# Side-chain changes in a minibinder against an XRE family transcriptional regulator

The starting design was a helical minibinder of 82 residues, set against a largely helical site on a bacterial XRE family transcriptional regulator.

Target sequence: MAWDLRGALLKKEERETARLMDFEFRLRARTMRVLAARLNIPSETLVPRIAEGTDDRILRALAREREEDLAALGTILGEATSEAREQLVKELGDPAPYRLA

Starting design: DEEEAFFYFGGFIYEEIRESIKSEEIKQKALIALLRAYREFKENRNGGKSIKEILEDFIEELRDYAPEEALELAKKIIENIA

Here is the predicted structure of the unmutated complex.
Amino acid sequence: MAWDLRGALLKKEERETARLMDFEFRLRARTMRVLAARLNIPSETLVPRIAEGTDDRILRALAREREEDLAALGTILGEATSEAREQLVKELGDPAPYRLA
Amino acid sequence: DEEEAFFYFGGFIYEEIRESIKSEEIKQKALIALLRAYREFKENRNGGKSIKEILEDFIEELRDYAPEEALELAKKIIENIA
């Protein structure tokens, strides 16, 4: 249990990194959940499409399946990202005081 | 990009596990485990552990703290990693 003391002993930079990582991980999960809700599909169906790691590939797969315009889906993704970020800033505070290089 | 894949897959399983935990103390343990996983990802870019292996270790670290249902869903999610 010696490692429980690491939380109490974390340096300022490590605590800021932890807060950033928590925000960044949750932002991506939240964005996909907001996107899925706007498209009225289960968020789990987006997981296989993110295996390649780019928003562009997610949008192209969705456009093909839904027979929708790629630009329209890009707008919806942008709105979902903004909504997810706004939600998280209200919940967790703005992580802006730091930057990952 | 491997880093984006790590953030997306890590994000899905982290949030699933975190939301299944009621204790704030245990949620902090999950975040610390996530930090460990991210550190390993950064250190293993040269062909050490894969993203899948790193996230499997993350899930295993939380085995005794999270409900089995959340852990099983997390395992299913990472099966999508190549």

Binder helix 1 supplied most of the interface. Its Phe6, Phe7, Tyr8, Phe9 and Phe12 covered a nonpolar surface that included target Met21, Phe25, Met32, Val47 and Ile50, while its Glu4, Glu15 and Glu16 paired with target arginines. Helix 2 rested against target Ala18, Met21, Asp22 and Phe25, and helix 4 reached target Val47.

All structures and binding effects were computed, not measured, and may be mistaken. Each round altered the parent sequence, meaning the best design up to that point.

## 1. Arg18Asn/Lys29Trp

Arg18Asn/Lys29Trp was predicted to weaken binding. Asn18 removed a positive charge beside target Arg26 but gave up most of the packing there, and binder Glu15 lost its salt bridge to that arginine. Trp29 gained contact with target Leu5, apparently too little to compensate.

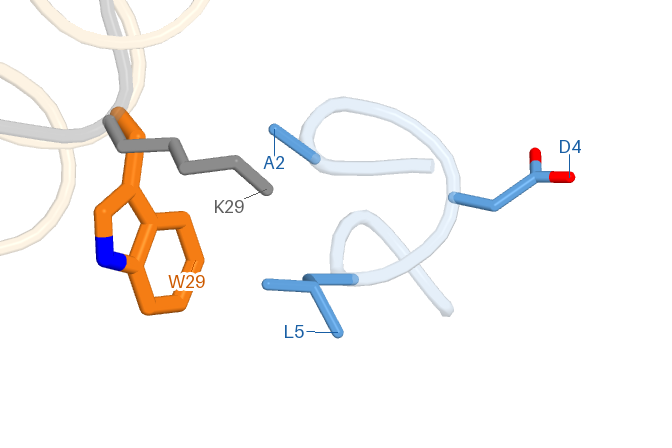
Lys29Trp near target Ala2, Asp4 and Leu5, with the old side chain gray, the new one orange and target residues blue. Here and below, any dashes link polar atoms that lie close in one sampled model; the discussion ignores those that don't recur across predictions.

## 2. Arg18Gln/Lys29Asn

Arg18Gln/Lys29Asn seemed to leave predicted affinity lower. Gln18 still lay against target Arg26, now without charge repulsion, and Asn29 reached target Leu5. These contacts did not explain the decline.

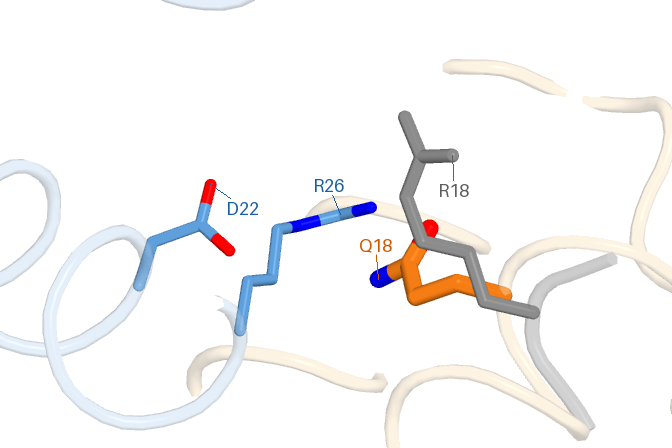
Arg18Gln with target Asp22 and Arg26.

## 3. Gly11Ala/Arg18Glu

Applied to this binder, Gly11Ala/Arg18Glu was predicted to be highly detrimental to binding. The variant could not be placed reliably on the target. Gly11 had grazed target Phe25 and Ala29, so even a methyl group may have crowded the helices, although the charge reversal at position 18 could also have been responsible.

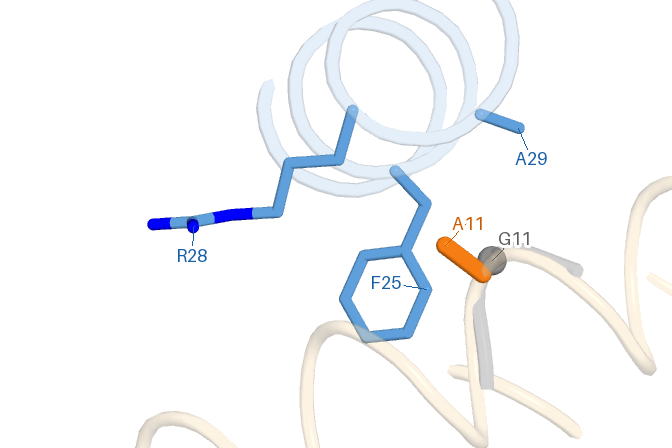
Gly11Ala with target Phe25, Arg28 and Ala29.

## 4. Phe7Met/Phe9Ser

Phe7Met/Phe9Ser improved predicted binding. The flexible Met7 kept the ring's contacts with target Glu24, Phe25 and Arg28, though not Met21. Ser9 largely withdrew from target Val47, Ile50 and Ala51. Elsewhere, binder Tyr38 gained target Phe25, and binder Asn80 left target Val47. Shedding bulk may have let helix 1 settle better, but neither change was tested alone. This variant became the parent sequence.

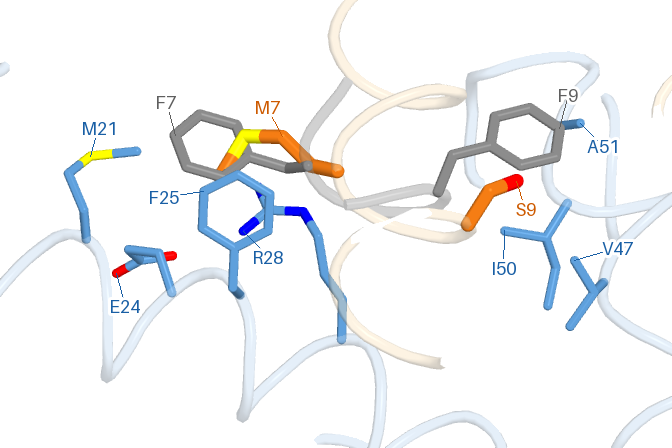
Phe7Met/Phe9Ser with target Met21, Glu24, Phe25, Arg28, Val47, Ile50 and Ala51.

## 5. Tyr8Gln/Glu16Trp

Tyr8Gln/Glu16Trp appeared to lower computed affinity. Gln8 preserved the hydrogen bond to target Asp55 but lost the ring's packing against target Arg28, Met32 and Ile50. Trp16, like the glutamate before it, only brushed target Arg33, which made the missing ring at position 8 the likelier cause.

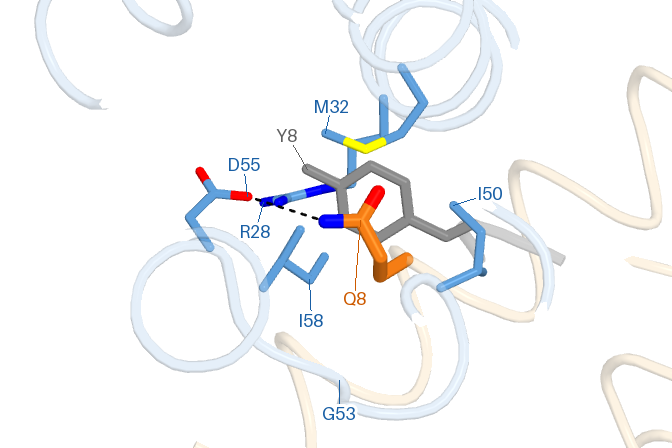
Tyr8Gln with target Arg28, Met32, Ile50 and Asp55.

## 6. Glu4Ser/Ile77Gln

In this binder, Glu4Ser/Ile77Gln was predicted to be roughly neutral for binding. Ser4 gave up the salt bridge to target Arg28, and the polar Gln77 retained little contact with target Val47. Neither interaction therefore seemed essential. The parent sequence was kept.

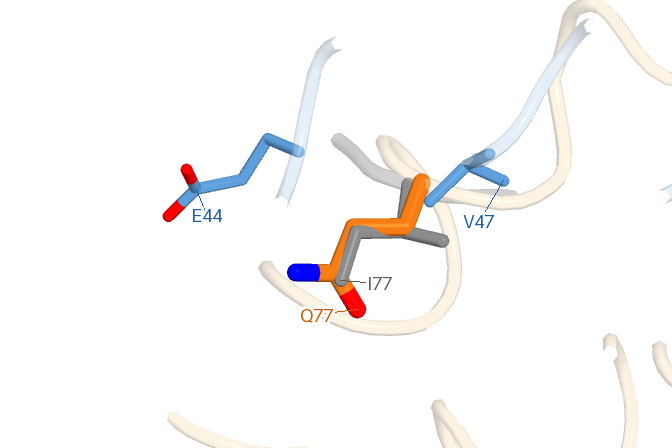
Ile77Gln with target Glu44 and Val47.

## 7. Glu19Gln/Ile77Val

Glu19Gln/Ile77Val had little effect on modelled binding and was not adopted. Gln19 formed a hydrogen bond to target Arg33, and Val77 lay against target Glu44 and Val47. These gains may have offset the loss of salt bridges from binder Glu15 to target Arg30 and Arg33.

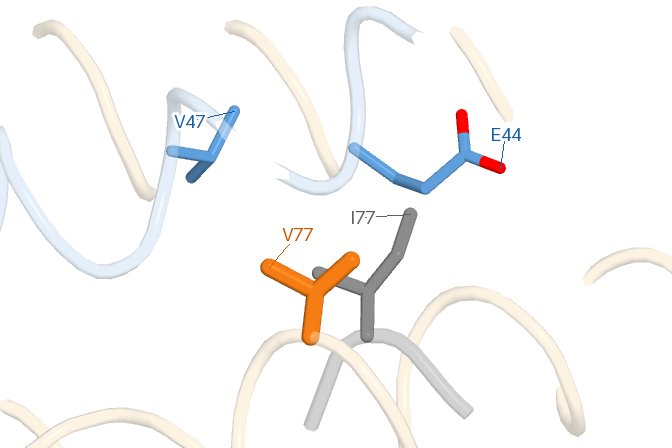
Ile77Val with target Glu44 and Val47.

## 8. Asp1Tyr/Glu15Gly

Asp1Tyr/Glu15Gly left predicted affinity far lower. Gly15 abolished the salt bridges to target Arg26, Arg30 and Arg33, and glycine also tends to destabilize helices. Tyr1 gained packing with target Thr54 and a hydrogen bond to target Arg57, but removing the acid from the arginine cluster probably outweighed both.

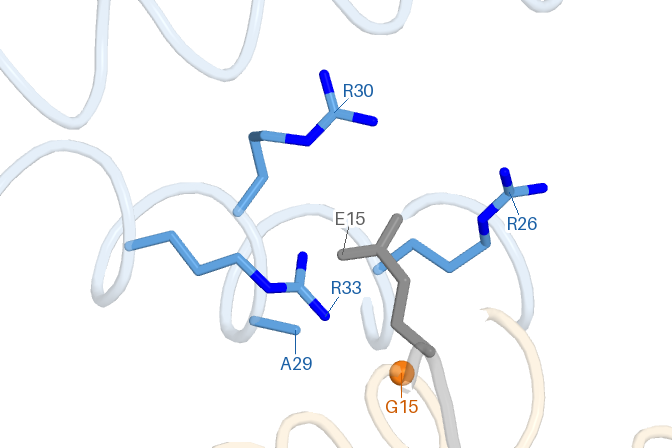
Glu15Gly with target Arg26, Ala29, Arg30 and Arg33.

## 9. Phe6Trp/Glu16Asp

Applied to the parent sequence, Phe6Trp/Glu16Asp was predicted to be about neutral for binding. Trp6 met target Phe25 as phenylalanine had, and Asp16 formed a salt bridge with target Arg33. Both changes preserved the character of the side chain, which may explain the tolerance. Neither was retained.

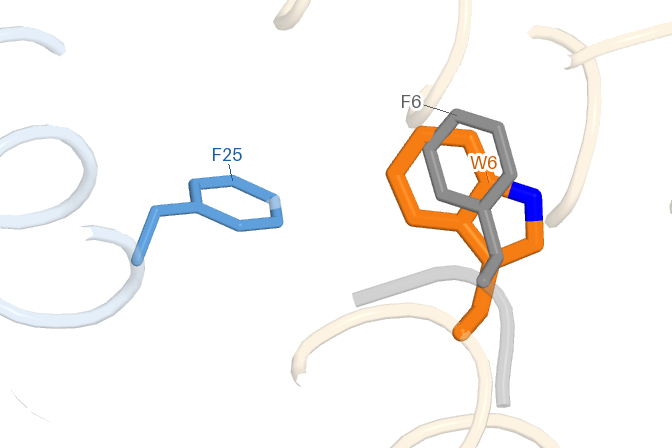
Phe6Trp with target Phe25.

## 10. Ala5Phe/Asn80Trp

Ala5Phe/Asn80Trp made no clear difference to predicted binding. Phe5 extended contact from target Ala51 to Ile50 and Gly53, while Trp80 covered target Val47 as well as Pro48. The extra nonpolar contact brought no evident benefit, and the parent sequence stood.

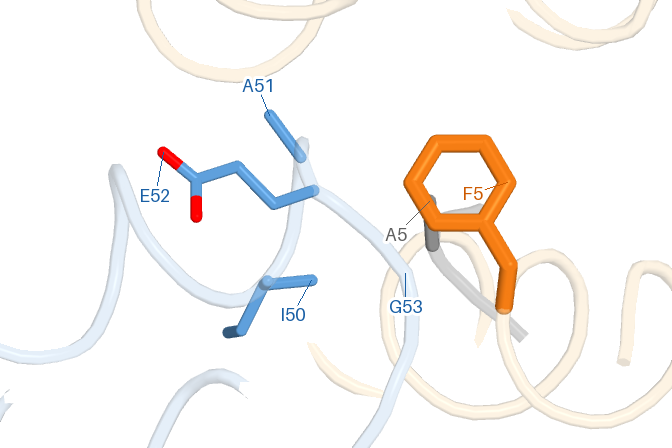
Ala5Phe with target Ile50, Ala51, Glu52 and Gly53.

## 11. Phe12Tyr/Leu31Asp

Phe12Tyr/Leu31Asp appeared to leave computed affinity much lower. Tyr12 hydrogen-bonded to target Ser43 and moved from target Met32 and Val47 toward Ala29, Arg33 and Ile50. Asp31 lost the leucine's contact with target Asp22, and binder Leu35 came away from target Met21. Repulsion between the aspartates may have loosened helix 2, though the new hydroxyl could have contributed.

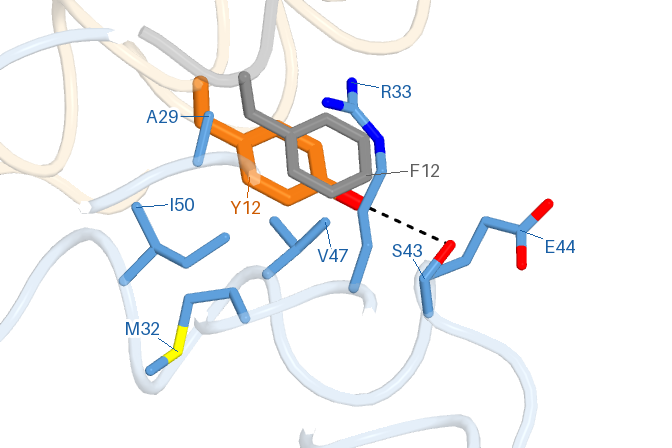
Phe12Tyr with target Ala29, Met32, Arg33, Ser43, Val47 and Ile50.

## 12. Tyr8Trp/Arg36Ile

In this binder, Tyr8Trp/Arg36Ile was predicted to be essentially neutral for binding and was not carried forward. Trp8 stayed against target Arg28 and Met32 without the hydrogen bond to target Asp55, and position 36 remained off the interface. Together with round 5, this suggested that the ring mattered more than the hydrogen bond.

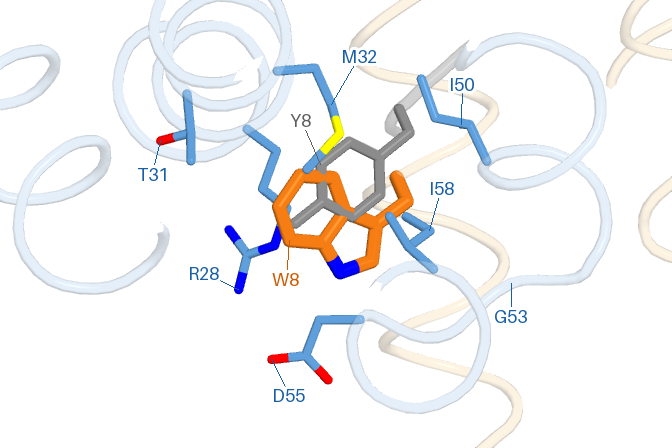
Tyr8Trp with target Arg28, Thr31, Met32 and Asp55.

## 13. Gly11Trp/Glu15Ile

Gly11Trp/Glu15Ile greatly weakened predicted binding, and no reliable bound arrangement emerged. Tryptophan added bulk where glycine had faced target Phe25 and Ala29, while isoleucine could not form salt bridges with the target arginines. Either might have sufficed, in keeping with rounds 3 and 8.

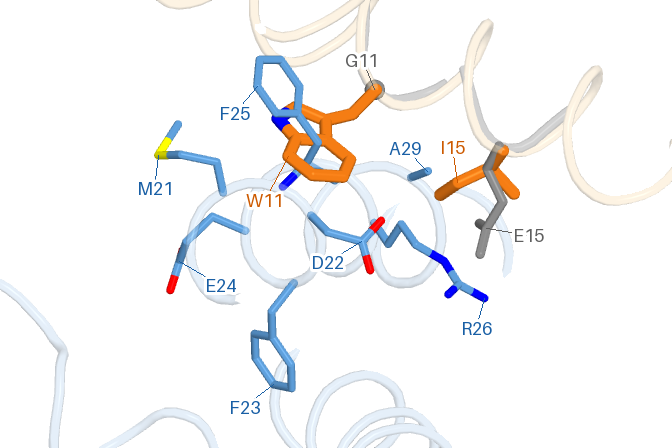
Gly11Trp/Glu15Ile laid onto the earlier design's pose, with target Asp22, Phe25, Arg26 and Ala29.

## 14. Ile32Pro/Ile77Met

Ile32Pro/Ile77Met seemed to leave predicted affinity about where it was. Pro32 lost only glancing contacts with target Trp3, Asp4 and Leu5, and its tendency to disrupt helices carried no visible cost. Met77 kept target Val47 and added Glu44. The parent sequence was unchanged.

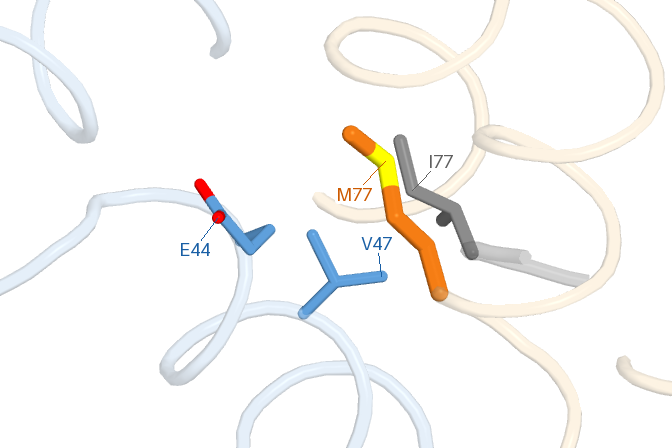
Ile77Met with target Glu44 and Val47.

## 15. Met7His/Leu31Ile

Applied to this binder, Met7His/Leu31Ile was predicted to be strongly detrimental to binding. His7 kept target Phe25 and Arg28 but lost Glu24, while Ile31 kept target Asp22 and added Ala18. Binder Glu4 lost its salt bridge to target Arg28 and approached the like-charged target Asp55. A polar imidazole may suit this patch poorly, but the contacts did not fully account for so large a drop.

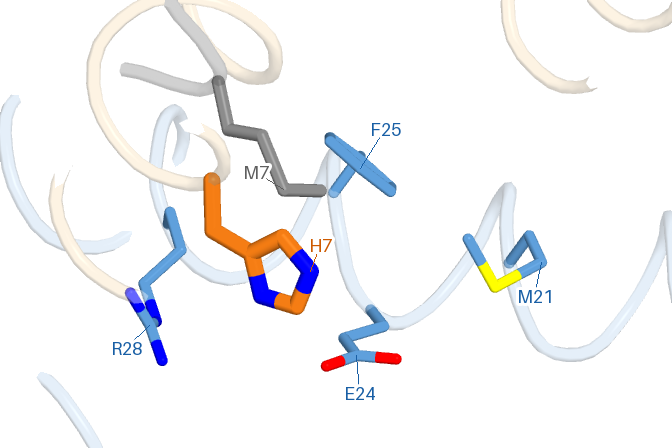
Met7His with target Met21, Glu24, Phe25 and Arg28.

## 16. Tyr38Phe/Asn80Phe

Tyr38Phe/Asn80Phe improved modelled binding. Phe38 held the same nonpolar partners, target Met21 and Phe25, without a hydroxyl to accommodate. Phe80 added target Val47 to the existing contact with Pro48, and binder Glu4 settled against target Arg28 and Thr54, near Asp55. A better hydrophobic match was plausible, although Trp80 had made the same contacts in round 10 without a gain. Both changes entered the parent sequence.

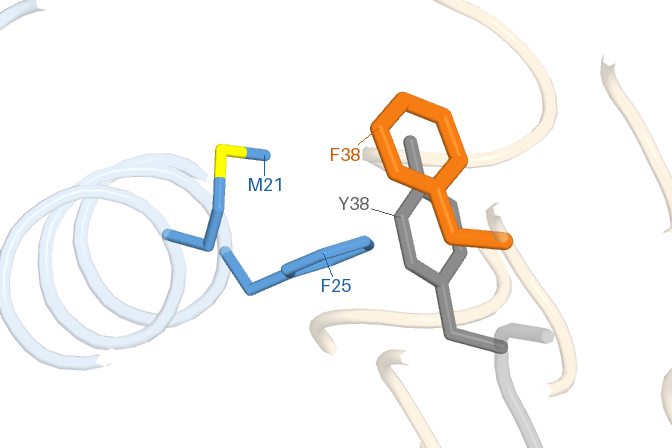
Tyr38Phe with target Met21 and Phe25.

## 17. Ser9Tyr/Phe12Met

Ser9Tyr/Phe12Met appeared to reduce predicted affinity. Tyr9 covered target Val47, Ile50 and Ala51 and hydrogen-bonded to the backbone of the last. Met12 kept target Ala29 and Met32 but exchanged Arg33 and Ile50 for Val47. Renewed bulk at position 9 may have been unfavorable, consistent with round 4, or the ring at position 12 may have been needed.

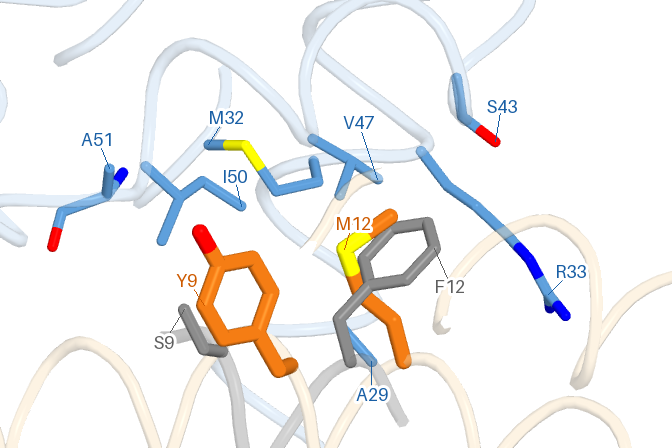
Ser9Tyr/Phe12Met with target Ala29, Met32, Arg33, Val47, Ile50 and Ala51.

## 18. Glu15Asp/Ile77Thr

In this binder, Glu15Asp/Ile77Thr was predicted to be detrimental to binding. Asp15 retained the salt bridge to target Arg33 but not those to Arg26 and Arg30, while Thr77 still met target Val47. Because position 77 had tolerated other changes, the shorter reach of aspartate was the likelier cause.

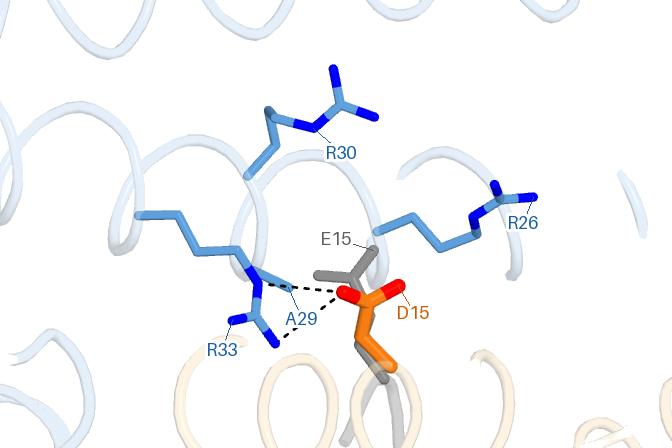
Glu15Asp with target Arg26, Ala29, Arg30 and Arg33.

## 19. Lys29Arg/Ala30Lys

Lys29Arg/Ala30Lys left computed affinity far lower. Arg29 lost the lysine's contact with target Leu5, and position 30 made no lasting contact before or after. The binder shifted, and its Tyr8 left target Gly53 and Thr54 while gaining Ile50. Added positive charge may have been unwelcome near this arginine-rich site, but the local contacts did not establish a cause.

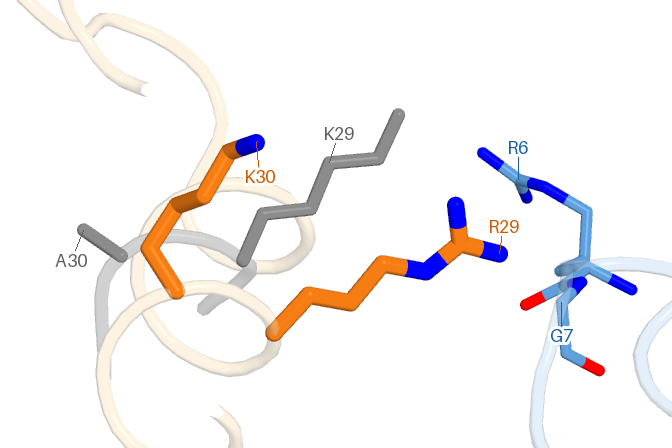
Lys29Arg/Ala30Lys with target Arg6 and Gly7, the old binder laid onto the new pose.

## The final design

The best design came from round 16 and carried Phe7Met/Phe9Ser/Tyr38Phe/Asn80Phe. It was predicted to bind far better than the starting design, with a confidently modelled interface.

Final sequence: DEEEAFMYSGGFIYEEIRESIKSEEIKQKALIALLRAFREFKENRNGGKSIKEILEDFIEELRDYAPEEALELAKKIIEFIA

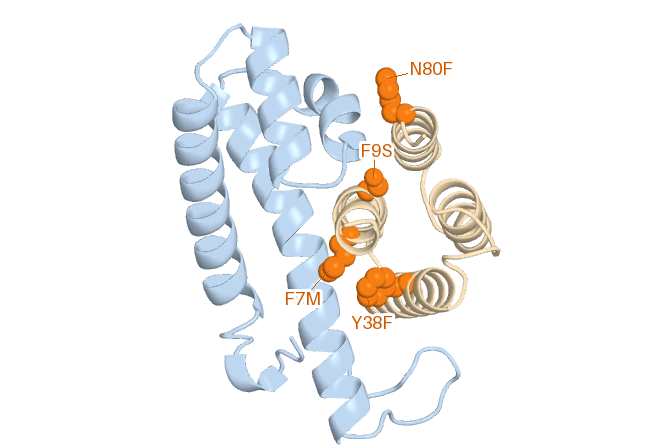
The final complex, with the target pale blue, the binder pale orange and side chains that differ from the start as orange spheres.

## What the target wants from a binder

Because changes came in pairs, preferences at single positions remained inferences. On helix 1, the predictions favored a nonpolar methionine at position 7 against target Phe25, an aromatic ring at 8 against target Arg28 and Met32, and phenylalanine at 12 against target Met32 and Ile50. Small residues were favored between them, with serine at 9 and glycine at 11. Glutamate at 15 offered both the charge and the reach for target Arg26, Arg30 and Arg33.

Beyond that helix, the favored design had leucine at 31 against target Ala18 and Asp22, phenylalanine at 38 against target Met21 and Phe25, and phenylalanine at 80 against target Val47 and Pro48. Binder positions 4, 5, 6 and 77 tolerated the alternatives tried in otherwise neutral pairs.

The predictions disfavored variants that enlarged binder Gly11, shortened or removed the acid at 15, or placed histidine at 7, glutamine at 8 or aspartate at 31. Every variant that replaced binder Arg18 or Lys29 also fared worse, even when an apparent charge repulsion was relieved. Overall, the fit of helix 1 seemed to matter more to predicted binding than simply adding contacts.